Editing a minibinder against an ABC transporter ATP-binding protein

The binder covered a patch of helices and loops on an ABC transporter ATP-binding protein, where hydrophobic side chains lay among charged ones. The structures and binding effects described here were all computed, and none was measured.

Target sequence: MTEQDSPVQGRAAGAESSAPAPALEVRDLSLRIGGAQILEDISLTVPRGQIVGVIGPNGAGKTTLFNLVSGVHAPTSGQVLLGGRDLTRSSITQRANAGLGRTFQTSSLFPGLTVHENARLAAQVTEGRAISLFSFPRRGDAASRRASELLEEVGLAHRAEHRAGDLPHGDKRKLEIAMLLATDPQVVLLDEPMAGVASGDVPGLTEVIRGLHRDHGCTVLMVEHHMEVLLGLVERVAVLHFGHLLAMDTPEAVMADPTVQSAYLGETV

Starting binder, 79 residues: DLAELLEELIEEFPDSNEEELEKDMAKIGKYMYEYLAAKNLQGEGGDEEEDEKIEKLYEEAQEQYEERWEEIEEEEEEQ

The predicted pose of the binder on its target:
């Protein structure tokens, strides 16, 4: 304990003044509901253009963390920053407009519309912003061409005219990712994207997710239950346990950490 | 309310000129996606009845857009 000697003005400022703002930052984030402390003093960053994973046992607070970042719940204390902007009090819509996207275990698309039309709707957001600055395109639209390009990239071009609700689960995930890419997001939250995906479809979906950061430079925060889903995708992993950040390190270091192993009570990390 | 907005915009389509028609259709597309994005960030399962209503209105908007566009093309050819 050295604080009695050390209130030097420069100790905190020096490190922070030289680094660019992370794409996503959570500072001392806490949530208390009905007297229960659900999260306590969670701090983490996601550097621009990286994929960071979040794991933890059931009840660790993973979904709550995503709900606080996306604005579903307001934190009891602490901050959520997107690109250095404090969005802690912003509405869900304001965060989406600031470039925050999220997918969930359940399909997040218009199931009665075609695959292509779902992608075109998302692409219209970006193309619509450009319309007032340039000649309005004749009837044929750039959003339709953008949608076709994205569907080819995620491997869904051959299903473009199918109803989206009829897609296999793994293909619905690919469509949702294409729709996120169409909006040119800054930060993407992936909430258990592999849940319910047939094992034969996992490699293809993994490559689509890898393309988010490799090919598009997206910043990604990804929640899963176990490290095995994250191997080969993420450079760093945060471990939550009983609402606390237990560890934040490379996948290899996290898997080897006795404290992390103990939190899983001998189950697979 | 998205359903009310869609109904209002569709009502204007028969009288819209080319610029108005394209702007309003782009607006519909933007609001459709914002509706979906907000649902995704809320983390709730969808209200199936409301989603189906919205999808039907959007399909109607597409139909009215195409009908009006064909009329505009015919008007231009007759000049």
């Amino acid at each position: 304990m050295t604080e009695q000697d050390s209130p030097v003005q420069g100790r905190a400022a020096g490190a922070e003044s030289s680094a660019p703002a992370p794409a996503l930052e959570v500072r001392d984030l806490s949530l208390r509901i009905g007297g229960a402390q659900i999260l306590e003093d969670i701090s983490l960053t996601v550097p621009r253009g990286q994929i960071v994973g979040v794991i933890g046992p059931n009840g660790a607070g993973k979904t709550t963390l995503f709900n606080l970042v996306s604005g579903v719940h307001a934190p009891t204390s602490g901050q959520v920053l997107l690109g250095g902007r404090d969005l802690t009090r912003s509405s869900i819509t304001q965060r989406a407009n600031a470039g925050l996207g999220r997918t969930f275990q359940t399909s997040s698309l218009f199931p009665g519309l075609t695959v292509h039309e779902n992608a075109r709707l998302a692409a219209q957001v970006t193309e619509g912003r450009a319309i007032s600055l340039f000649s309005f395109p004749r009837r044929g639209d750039a959003a339709s061409r953008r949608a076709s390009e994205l569907l080819e990239e995620v491997g869904l071009a051959h299903r473009a005219e199918h109803r989206a609700g009829d897609l296999p689960h793994g293909d619905k995930r690919k469509l949702e990712i294409a729709m996120l890419l169409a909006t040119d997001p800054q930060v993407v939250l992936l909430d258990e994207p592999m849940a319910g995906v047939a094992s034969g479809d996992v490699p293809g979906l993994t490559e689509v997710i890898r393309g988010l950061h490799r090919d598009h430079g997206c910043t990604v925060l990804m929640v899963e239950h176990h490290m095995e889903v994250l191997l080969g995708l993420v450079e760093r992993v945060a471990v939550l346990h009983f609402g606390h950040l237990l560890a934040m390190d490379t996948p290899e270091a996290v898997m080897a950490d006795p404290t992390v192993q103990s939190a899983y009570l001998g189950e697979t990390v | 309310d998205l359903a009310e907005l869609l109904e209002e915009l569709i009502e204007e389509f028969p009288d819209s000129n080319e610029e108005e028609l394209e702007k309003d259709m782009a607006k519909i597309g933007k609001y459709m996606y914002e509706y979906l994005a907000a649902k995704n960030l809320q983390g709730e399962g969808g209200d199936e009845e409301e989603d189906e209503k919205i999808e039907k209105l959007y399909e109607e908007a597409q139909e009215q857009y195409e009908e009006r566009w064909e009329e505009i093309e015919e008007e231009e050819e007759e000049q």

The binder's second and third helices rested against target F110, L113 and L121, with E117 and R120 nearby. Each candidate was made from the current lead, initially this starting design, and compared with it. Edits always name binder residues.

1. With L36→F in helix 2 and G43→L in the following loop, predicted affinity decreased. L36 had nestled against target S108, L109 and F110, while G43 had only grazed target V72 and F104. The candidate could not be placed with confidence, so its new contacts were unknown. Either larger side chain may have crowded the interface, and both were dropped.

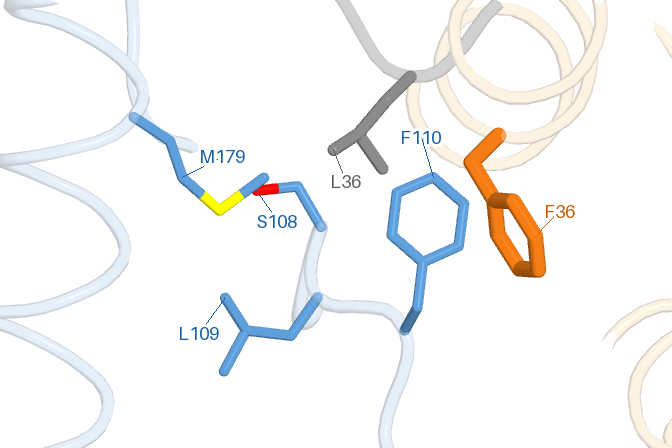
L36→F beside target S108, L109, F110 and M179, with the old side chain gray, the new one orange and target residues blue. Dashes in these pictures mark polar contacts in a single prediction; only those that persist from model to model count as bonds in the text.

2. N40→Q in helix 2 and E66→K in helix 3 left predicted affinity about the same. Glutamine preserved asparagine's contact with target F104 and its hydrogen bond to S108. Lysine gave up the salt bridge to target R139 and found no stable partner. That bridge may have mattered little, unless the edits offset each other. Neither was kept.

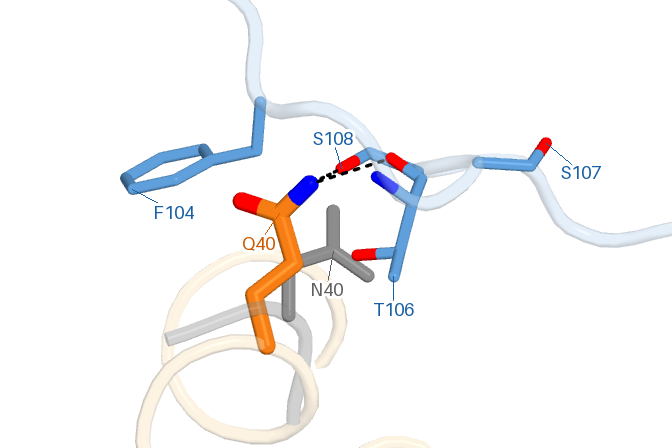
N40→Q near target F104, T106, S107 and S108, with the old binder overlaid on the new pose.

3. After the loop edit G45→E, predicted affinity increased. Neither residue touched the target consistently, and binder N40 lost its contact with target F104, so the contacts did not explain the gain. Replacing a flexible glycine may have steadied the loop. This candidate became the current lead.

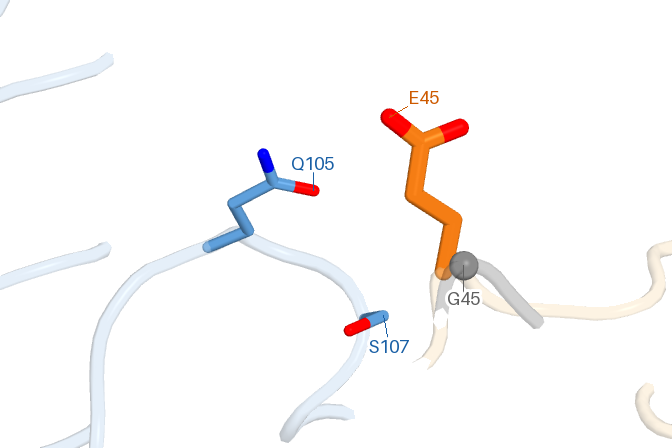
G45→E shown with target Q105 and S107.

4. E55→Y, in helix 3, decreased predicted affinity sharply. Glutamate had lain against target F110 and hydrogen-bonded to the backbone of G112. Tyrosine touched F110, G112 and L113 but lost that bond, and binder Y35 came away from target F110. The ring's extra packing apparently could not replace a well-placed polar group, and E55 stayed.

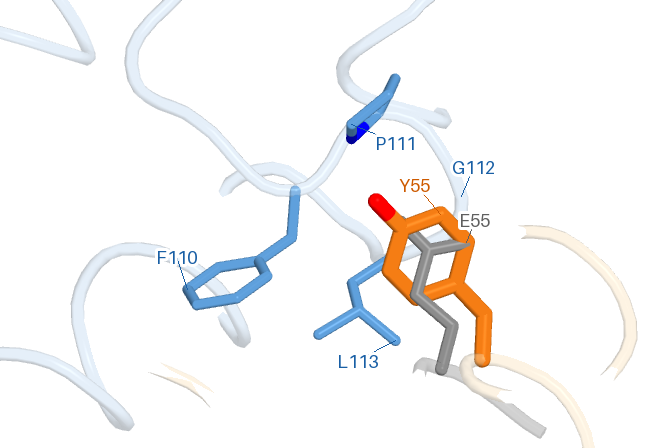
E55→Y beside target F110, P111, G112 and L113.

5. For M32→F, in helix 2, the result was a large decrease in predicted affinity. Methionine had fitted against target F110 and L121, whereas the edited binder had no reliable modelled position. A flexible chain can bend into spaces that exclude a rigid ring, which may explain the loss. The edit was discarded.

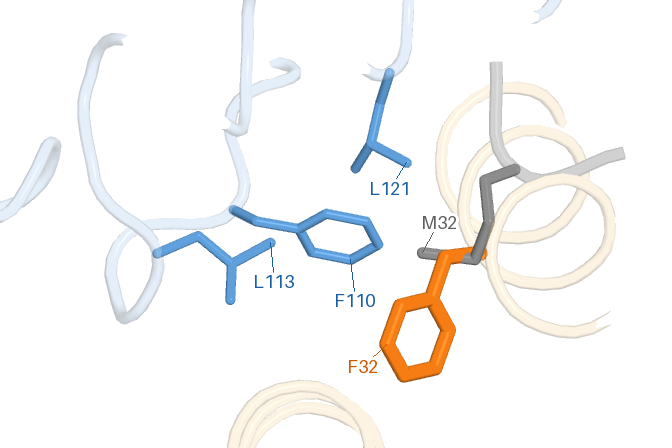
M32→F among target F110, L113 and L121.

6. L41→A, in helix 2, increased predicted affinity. Leucine had reached target S70, I92, R95, A96 and L100 through R102, with a backbone hydrogen bond to S70. Alanine merely brushed target V72, I92 and F104, while binder N40 regained F104. Leucine's many contacts may have come at the cost of an awkward fit. The candidate took over as the current lead.

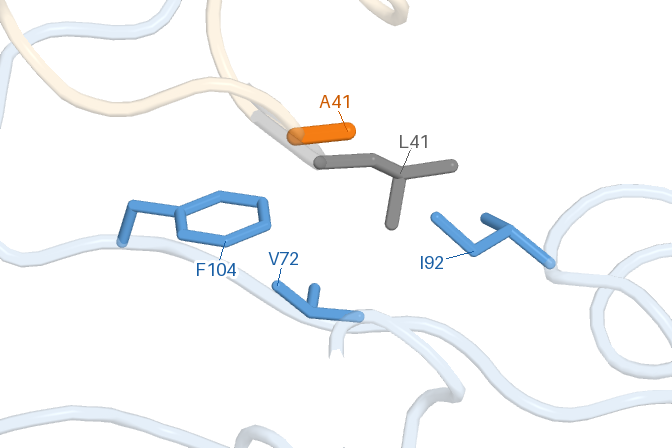
L41→A near target V72, I92 and F104, with the old binder overlaid on the new pose.

7. When M25→F in helix 2 was paired with D51→I in helix 3, predicted affinity increased. Methionine had scarcely reached target Q124, but phenylalanine lay against R120 and Q124 and formed a backbone hydrogen bond to the latter. Isoleucine lightly touched target F110 and P111, where aspartate had made no lasting contact. Binder A26 and K30 also settled against target E127 and V125, respectively, although binder Y58 lost hydrogen bonds to target E117 and R120. Added nonpolar contact plausibly helped, but neither edit could be credited alone. Both entered the current lead.

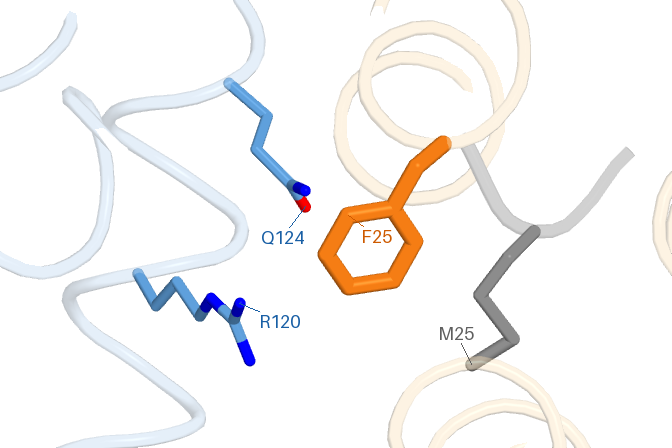
M25→F beside target R120 and Q124.

8. The reversal F25→M, together with E55→D, decreased predicted affinity steeply. Methionine again only skimmed target Q124. The shorter aspartate kept the hydrogen bond to the target G112 backbone but no longer reached L113, and the binder shifted on the surface. Lost packing at either position could have been responsible, so F25 and E55 both remained.

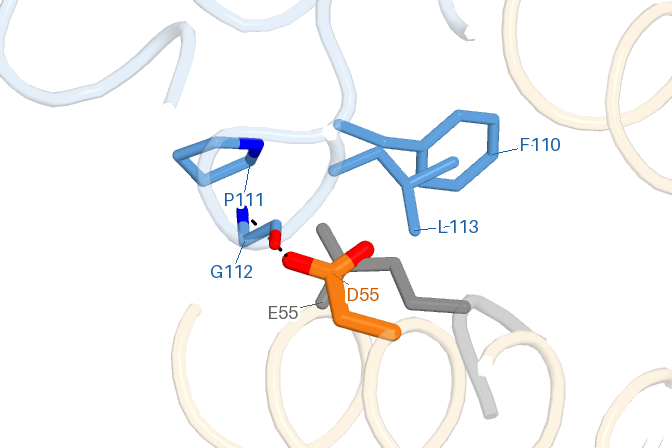
E55→D beside target F110, P111, G112 and L113.

9. With N40→G, predicted affinity increased. Asparagine had touched target F104 and hydrogen-bonded to T106, S108 and the S107 backbone, whereas glycine made only faint contact with F104 and T106. The contacts offered no direct explanation. Polar groups must shed water to pair up, so the amide of asparagine, or of the earlier glutamine, may have brought little net benefit. G40 was carried into the current lead.

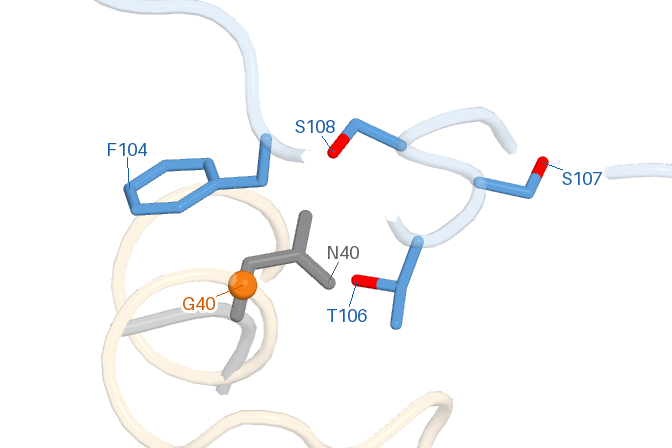
N40→G near target F104, T106, S107 and S108.

10. F25→W decreased predicted affinity. Tryptophan retained the packing on target R120 and the backbone hydrogen bond to Q124. However, binder K30 left target V125 and binder Y33 left target L121, even as binder Y58 recovered its bonds to target E117 and R120. The larger ring may have nudged helix 2 out of place, and phenylalanine was retained.

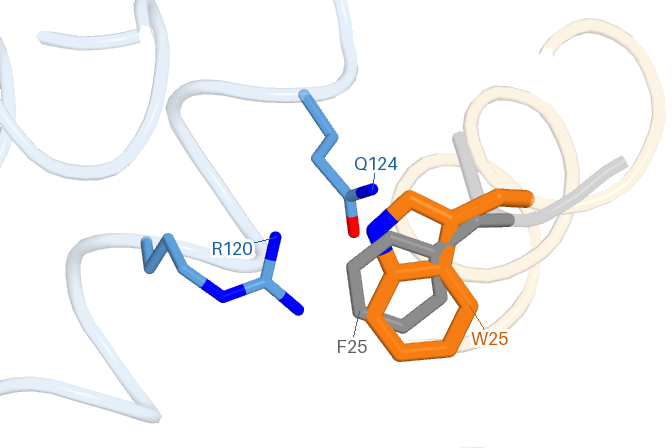
F25→W beside target R120 and Q124.

11. A26→E, in helix 2, brought a large decrease in predicted affinity. Alanine had sat against target E127, while glutamate only grazed G128. Binder F25 also lost target R120, and binder K30 lost target V125. A longer, negative side chain was probably hard to accommodate next to the target's glutamate, and A26 stayed.

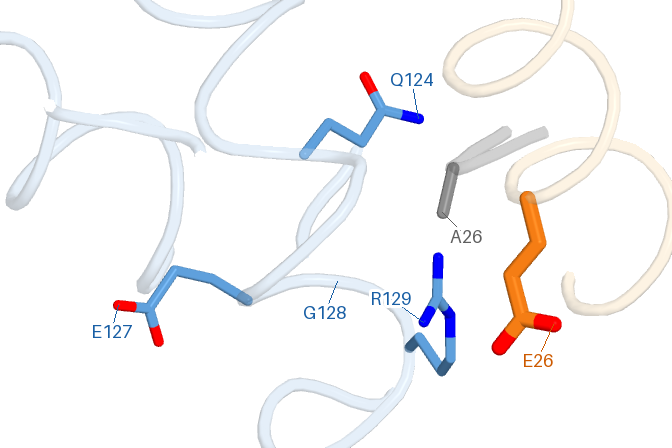
A26→E near target Q124, E127, G128 and R129.

12. Following E22→D in helix 2, predicted affinity was essentially unchanged. Aspartate kept the hydrogen bond to the target G140 backbone and no longer approached the like-charged target E127. Any repulsion it relieved was presumably minor. The edit was not adopted.

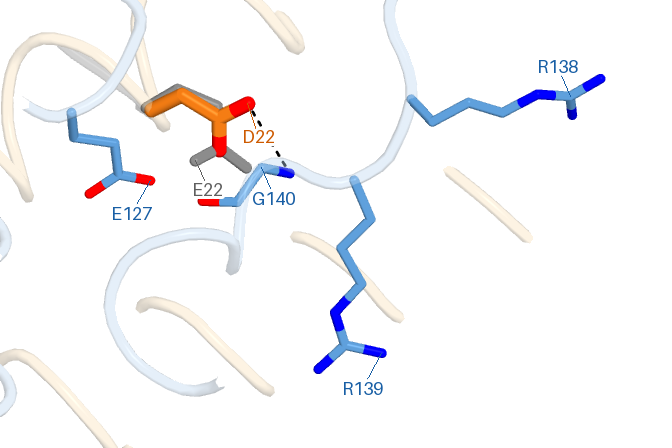
E22→D near target E127, R138, R139 and G140.

13. E18→Q, also in helix 2, made no appreciable difference to predicted affinity. Packing and a salt bridge with target R138 gave way to a hydrogen bond with the target P137 backbone. The two arrangements seemed comparable, and the current lead kept E18.

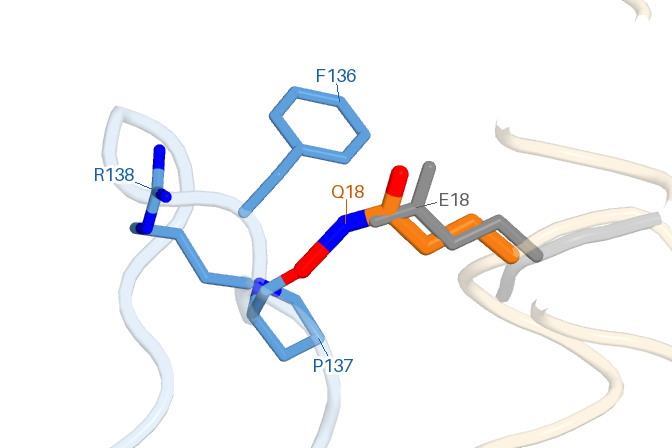
E18→Q beside target F136, P137 and R138.

14. With Q62→E in helix 3, predicted affinity held level. Glutamine had hydrogen-bonded to target E117 and R120. Glutamate formed a salt bridge with R120 but put a negative charge beside E117, so attraction and repulsion may have cancelled. Q62 remained.

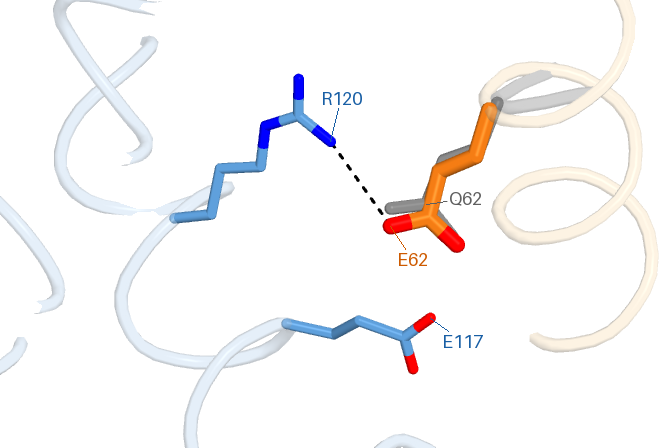
Q62→E beside target E117 and R120.

The best design was candidate 9, carrying M25→F, N40→G, L41→A, G45→E and D51→I. Its modelled interface was confident, and its predicted affinity had increased greatly over the start.

Final binder: DLAELLEELIEEFPDSNEEELEKDFAKIGKYMYEYLAAKGAQGEEGDEEEIEKIEKLYEEAQEQYEERWEEIEEEEEEQ

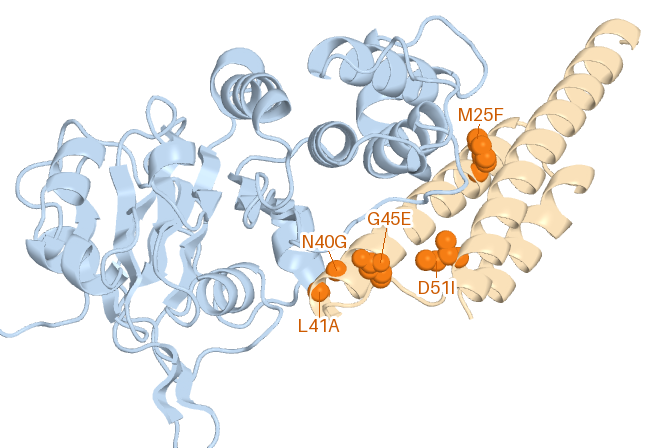
The final complex, with the target pale blue, the binder pale orange and side chains that differ from the start as orange spheres.

For this target, the predictions favored a close-fitting hydrophobic core, with binder M32, Y33, Y35, L36, I54 and Y58 covering the patch around target F110, L113 and L121. Of these, only 32 and 36 were edited, and phenylalanine appeared in a weaker prediction at each, though alongside another edit at 36. Binder 55 seemed to need glutamate's combination of reach and hydrogen bonding to the target G112 backbone. Near target R120 and E127, the predictions favored phenylalanine over tryptophan at binder 25, in a design also carrying I51, and a small, uncharged residue at 26.

They also favored very small residues at binder 40 and 41, facing target F104, and glutamate over glycine at 45. The polar contacts of binder 18, 22, 62 and 66 appeared tolerant of the edits tried. The choices to avoid, on these predictions, were bulkier rings at already occupied sites and an acidic side chain at binder 26, right against target E127.